Fitting a helical minibinder to a bacterial DUF4926 domain

The binder covers a mostly hydrophobic patch on the strands and neighbouring loops of a bacterial DUF4926 domain-containing protein. Leucines, valines, a methionine and a tyrosine make up much of this surface, with acidic side chains among and beside them.

Target sequence: MEELDYVVLTQDLPEHRLYAGDVGMILHVRGAQQGYEVEFVTLKGDLLALVALSPDQVRAIAEDEVVHTRRMPPV

Starting binder, 72 residues: SLRRLRRLAADTLEHLADTDPRAARRLRRELDESVRTLEDFQHLARQMYLKVIGNPRAAEAHKRFVRAIKAN

Predicted structure:
């Protein structure tokens, strides 16, 4: 997985209002085994979170996947 | 340069029009009328984000646009 790849979150991060299945983009690769800085946004273009994630917290999006949407939980 | 960012945004929207012409038209209007600063270009790129995933040409153009934003 490289910079600017789309990735899928593999675990819930409720402290960031993010959940497994959320799609983000890698903005920075932190080194070979150090993980990624990943940006998550709403469809309106609002920044939801920019988080440092370990490699096991994300996976590559596959071409045979169907993208789902969810509503943001209330604050 | 901001001129290059505007060109890259327009390229992305041209490809997006193939699969989502309504979104492409709305975002092109925003580009022309409201996008002036680097932060405006970043916000625009974020609005394109999930609209381009299923459109390989638009997604490739979007990556070039985001990469150019990061270089500024």
């Amino acid at each position: 997985m490289e910079e600017l790849d789309y990735v899928v979150l593999t675990q819930d991060l409720p402290e960031h209002r993010l959940y497994a299945g959320d799609v983000g983009m890698i903005l920075h690769v932190r080194g070979a085994q150090q993980g990624y800085e990943v940006e998550f946004v709403t469809l309106k273009g609002d920044l939801l979170a920019l988080v440092a994630l370990s490699p096991d917290q994300v996976r590559a999006i596959a071409e045979d996947e169907v993208v789902h949407t969810r509503r943001m939980p209330p604050v | 340069s901001l001129r290059r960012l505007r060109r890259l945004a327009a390229d992305t929207l041209e490809h997006l029009a193939d699969t989502d012409p309504r979104a492409a038209r709305r975002l092109r209007r925003e580009l022309d009328e409201s996008v002036r600063t680097l932060e405006d270009f970043q916000h625009l790129a974020r609005q394109m984000y999930l609209k381009v995933i299923g459109n390989p040409r638009a997604a490739e153009a979007h990556k070039r646009f985001v990469r150019a934003i990061k270089a500024n």

The binder meets the target with its third and fourth helices and the loop between them. No binding experiment backs what follows; structures and outcomes alike are computed. Each design is made from the running best and compared with it.

What does K70→R do in the binder's fourth helix? Predicted binding is about unchanged. Lysine forms a salt bridge with target E3 and a hydrogen bond to the backbone of target L27. Arginine gives up the bridge but keeps the hydrogen bond and rests against L27, apparently an even trade. The starting design remains the running best.

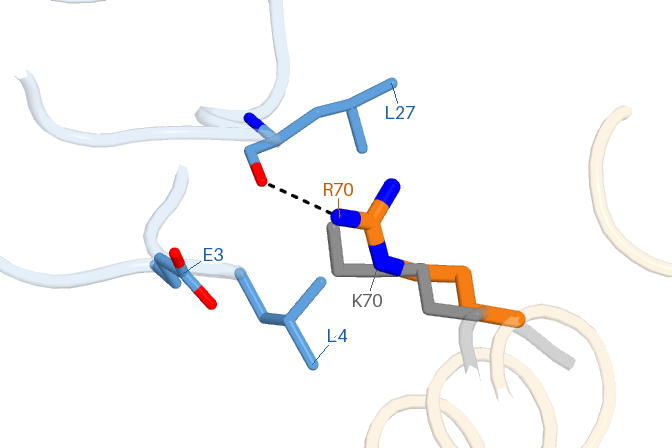
K70→R beside target E3, L4 and L27, with the old side chain gray, the new one orange and target residues blue. Only one of the repeated predictions is pictured each time, with dashes for its possible hydrogen bonds; the description keeps to bonds found in a majority of the models.

How about Q47→M, in the third helix? It is expected neither to help nor to hurt. Glutamine only grazes the target loop of L43, K44 and G45, and methionine does the same, so the greasier side chain seems to find nothing to grip. Q47 stays.

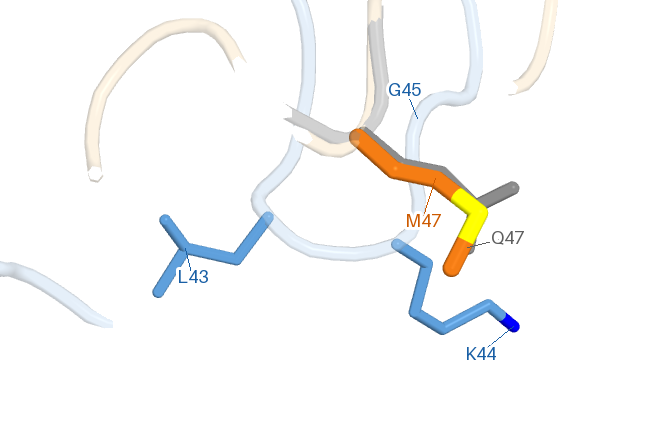
Q47→M near target L43, K44 and G45.

What follows from V52→T, late in the same helix? This design is predicted to bind more tightly and becomes the running best. Threonine resembles valine in shape, with a hydroxyl in place of a methyl, yet both merely brush target Y6. Binder H62 even loses its hydrogen bond to Y6, so the contacts leave the gain unexplained.

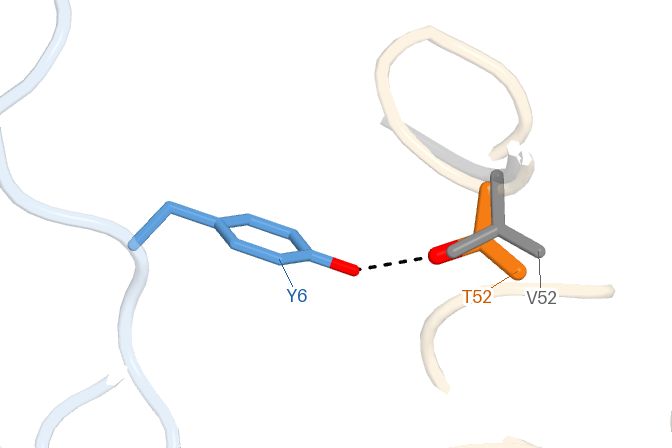
V52→T near target Y6.

What happens with Y49→R, where the third helix faces the target's strands? The substitution is expected to help greatly, and it is carried forward. Tyrosine lies against target Y6, M25 and V41. Arginine keeps that packing and adds a salt bridge to target E39 and a backbone hydrogen bond with Y6. It probably suits this spot because its long stem covers hydrophobic surface while its charged tip reaches the acid. Elsewhere, binder K51 gains a hydrogen bond to the backbone of target L43, and binder I53 and H62 settle against target V23 and M25, respectively.

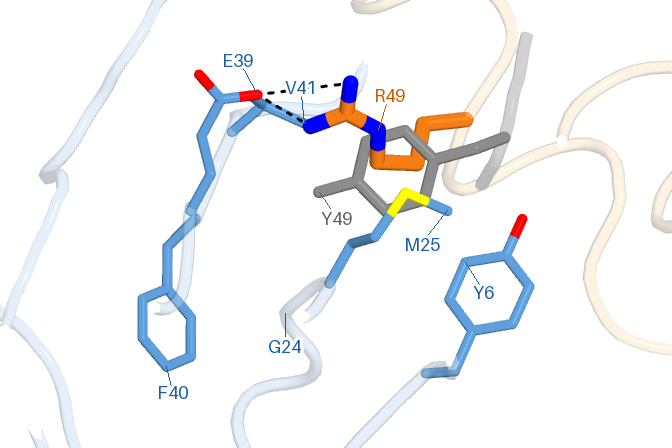
Y49→R among target Y6, G24, M25, E39, F40 and V41.

And H43→P + R46→I + Q47→N, all in the third helix? Far weaker binding is predicted, with no reliable placement on the target, and the design is dropped. Binder H43 and Q47 are peripheral in the running best, but R46 pairs with target E39 and packs against V41 and G45. Isoleucine cannot form that pair, and proline tends to disrupt helices. Either could matter, but their effects cannot be separated here.

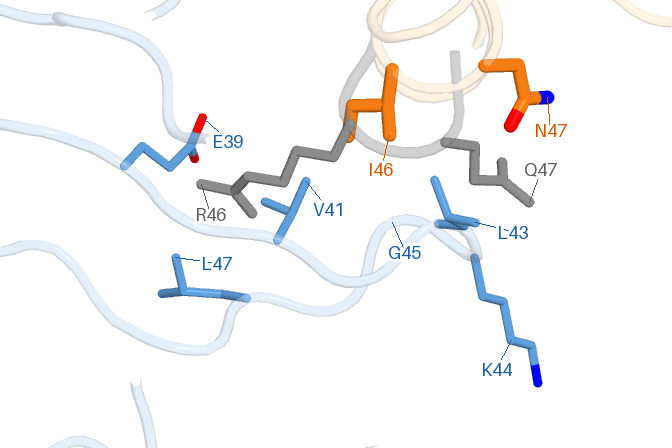
R46→I + Q47→N near target E39, V41, L43, K44, G45 and L47.

What does K63→F do in the fourth helix? It is expected to hurt badly, leaving no trustworthy bound arrangement, so K63 stays. Lysine lies along target L4 and forms a salt bridge with D5. A rigid, uncharged ring may be a poor match for this acidic edge, though there are no new contacts to check that against.

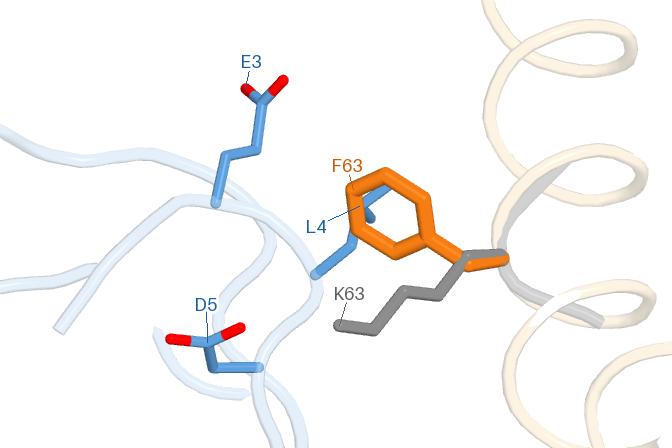
K63→F, laid onto the earlier design's pose, with target E3, L4 and D5.

How does L50→F fare in the third helix? The design is predicted to bind more weakly and is set aside. Phenylalanine touches the same target residues as leucine: V23, V41 and L43. However, binder K51 loses its hydrogen bond to L43, I53 leaves V23, and H62 leaves M25. The larger ring may be nudging its neighbours out of place.

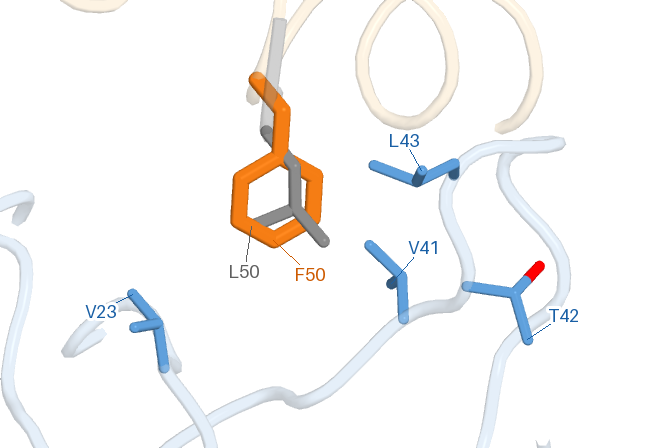
L50→F among target V23, V41, T42 and L43.

What of R49→K + I53→K + K63→S? Together they are expected to hurt severely, giving no convincing complex, and none is kept. In the running best, R49 bridges to target E39, loop residue I53 covers target Y6 and V23, and K63 meets target L4 and D5. Lysine at 53 would bring charge to a hydrophobic spot, and serine at 63 has little reach, but no single substitution can be blamed.

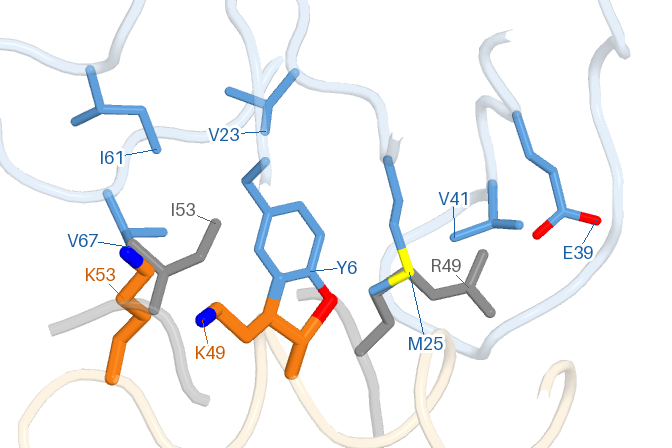
R49→K + I53→K with target Y6, V23, M25, E39, V41, I61 and V67.

Where does L50→Y lead? Binding is predicted to be weaker, so leucine stays. Tyrosine retains the packing against target V23, V41 and L43 and adds hydrogen bonds to the backbones of V23 and V41. Yet binder K51, I53 and H62 lose the same contacts as with phenylalanine. The new bonds apparently do not repay the cost of fitting a ring here.

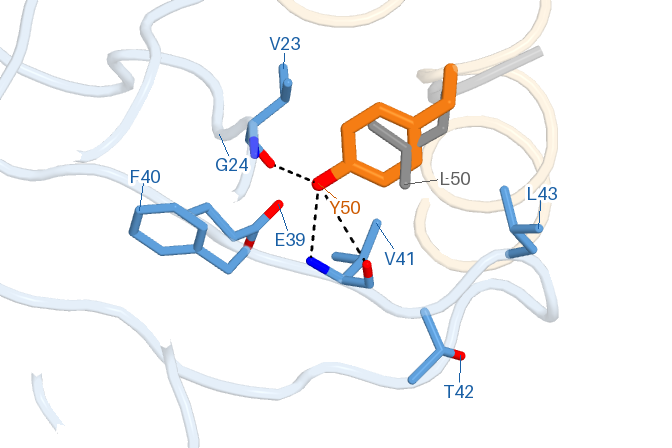
L50→Y among target V23, G24, E39, F40, V41, T42 and L43.

What comes of L50→A + K63→Y + V66→P? This design is predicted to bind far more weakly, finds no dependable position on the target, and is discarded. Alanine removes most of the side chain that covers target V23, V41 and L43. Tyrosine replaces the partner of target D5, and proline enters the fourth helix where valine meets target L4. Each is a plausible contributor.

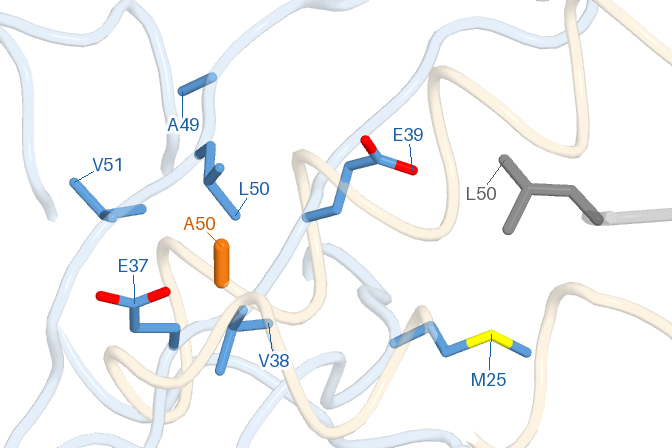
Binder L50→A, laid onto the earlier design's pose, with target M25, E37, V38, E39, A49, L50 and V51.

What about A59→V in the fourth helix? It is expected to help, and this design becomes the running best. Alanine hardly reaches target Y6, whereas valine packs against it. The added hydrophobic bulk probably fills space beside the ring, and the gain comes even though binder I53 loses touch with target V23.

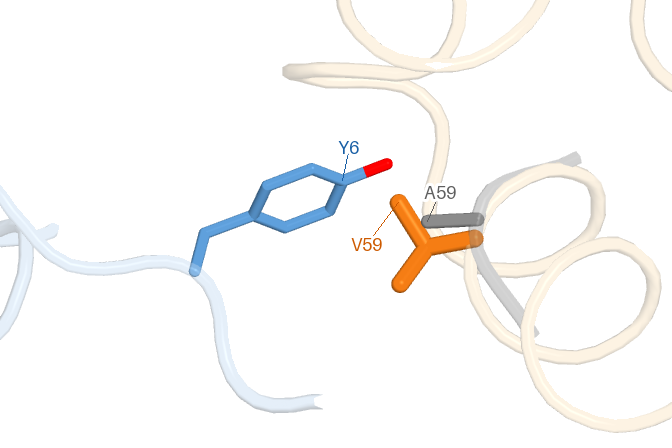
A59→V beside target Y6.

What is the effect of R49→Q? Weaker binding is predicted, and R49 is retained. Glutamine preserves the packing on target Y6, M25 and V41 and the backbone hydrogen bond with Y6, but the salt bridge to E39 disappears. Since tyrosine also lacks that bridge and also trails arginine, the charge pairing looks like the valuable feature.

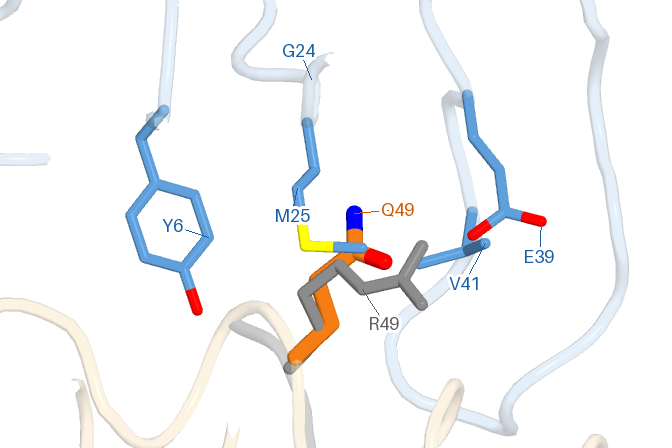
R49→Q among target Y6, G24, M25, E39 and V41.

How does the binder respond to L50→Q + K51→L + R67→K? The combination is expected to hurt a great deal and is not kept. Polar Q50 still touches target L43 but leaves V23. L51 loses the hydrogen bond to the L43 backbone and makes no lasting contact, while K67 rests on target L4 as arginine does. Binder V66 also leaves target M25, and K70 loses its bridge to target E3. Poorer hydrophobic cover at 50 is one suspect, though it is not tested alone.

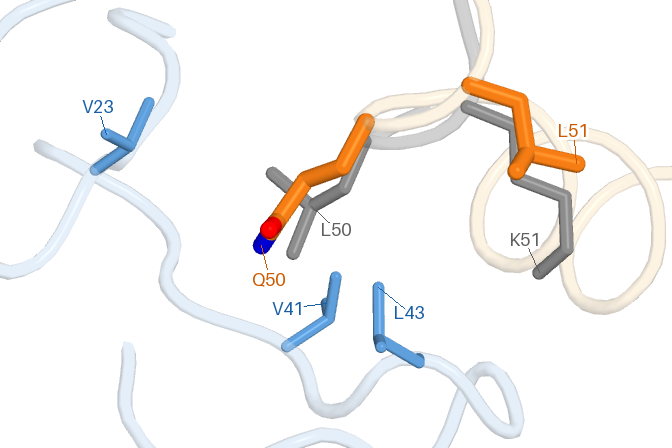
L50→Q + K51→L near target V23, V41 and L43.

And K51→V by itself? Predicted binding holds roughly level, and the running best stands. Lysine's hydrogen bond to the backbone of target L43 gives way to a glancing touch from valine. That bond therefore seems dispensable, and its loss alone is unlikely to explain the results at position 50.

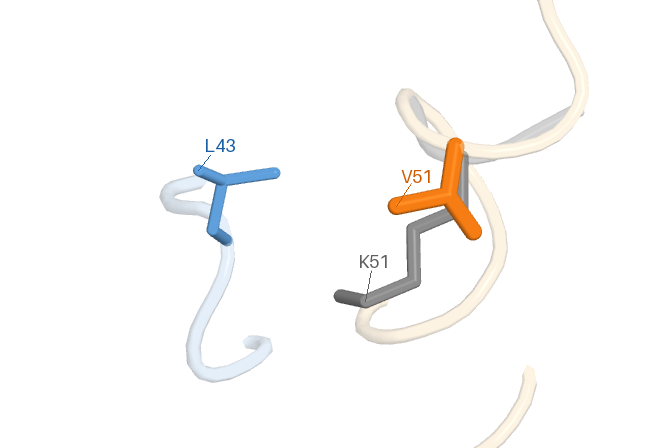
K51→V beside target L43.

What does K70→T do? The design is predicted to bind more weakly, so K70 stays. Lysine reaches target E3, L4 and the backbone of L27; short threonine holds none of them steadily, and binder V66 loses target M25. Arginine is tolerated here without the E3 bridge, which suggests that reaching this edge matters more than that particular charge pair.

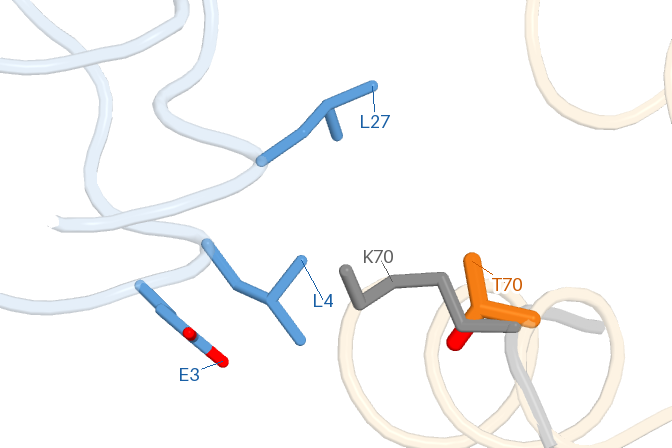
K70→T near target E3, L4 and L27.

What happens with K51→R + V59→M + K63→R? Tighter binding is predicted, and this becomes the running best. R51 keeps the hydrogen bond to target L43 and adds packing against it. M59 takes over valine's contact with target Y6, and R63 stays on target L4 but gives up the bridge to D5. Binder I53 regains target V23, while R49 loses its V41 contact and its backbone hydrogen bond with Y6. Longer side chains may cover the surface better, but the credit belongs to the group.

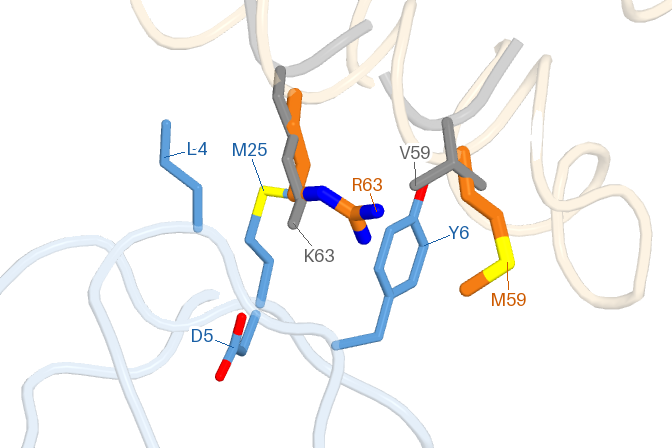
K63→R + V59→M with target L4, D5, Y6 and M25.

What does R46→L do in the third helix? It is expected to hurt, and arginine stays. Leucine preserves the packing against target V41 and G45, and binder L50 gains contact with V41, but position 46 no longer bridges to target E39. As at 49, hydrophobic contact seems unable to replace the charge.

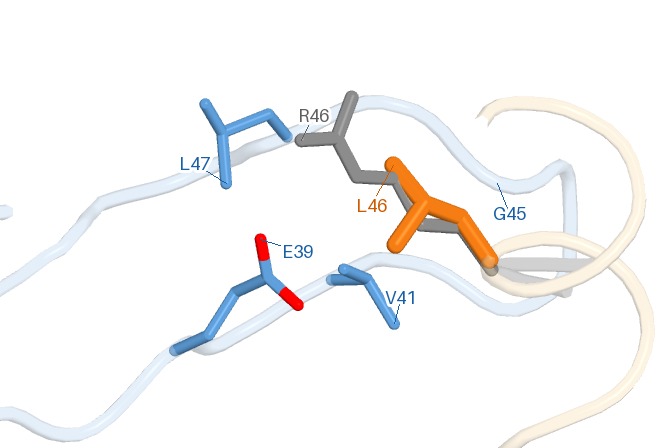
R46→L near target E39, V41, G45 and L47.

The best design overall carries Y49→R + K51→R + V52→T + A59→M + K63→R. It is predicted to bind far more tightly than the start, with a confidently modelled interface in which binder T52 now hydrogen-bonds to target Y6.

Final binder: SLRRLRRLAADTLEHLADTDPRAARRLRRELDESVRTLEDFQHLARQMRLRTIGNPRAMEAHRRFVRAIKAN

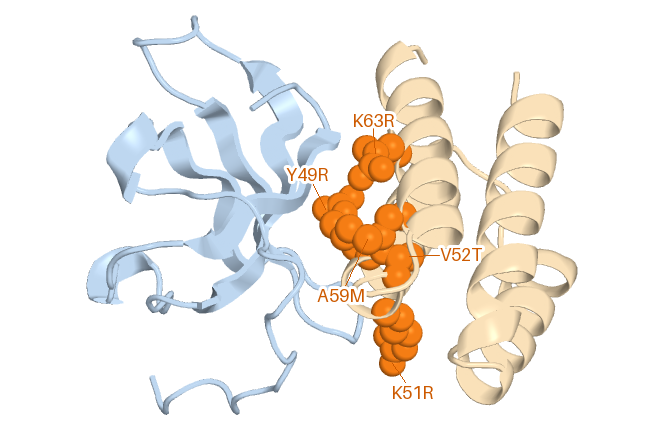
The final complex, with the target pale blue, the binder pale orange and side chains that differ from the start as orange spheres.

So what does this target want? The predictions favor arginines at binder positions 46 and 49, both pairing with target E39 while packing on the surface nearby. They favor leucine at 50, against target V23 and L43, and a hydrophobic side chain larger than alanine at 59, joining I53 and T52 around target Y6. Along the fourth helix they favor long, basic side chains at 63 and 70, with V66 and R67 helping to cover target L4 and position 70 reaching the L27 backbone. Positions 47 and 51 look more forgiving.

The predictions argue against removing the charge at 46 or 49, placing an aromatic ring at 50 or 63, and shortening 70. Prolines in the contact helices are also best avoided, although they appear here only alongside other substitutions.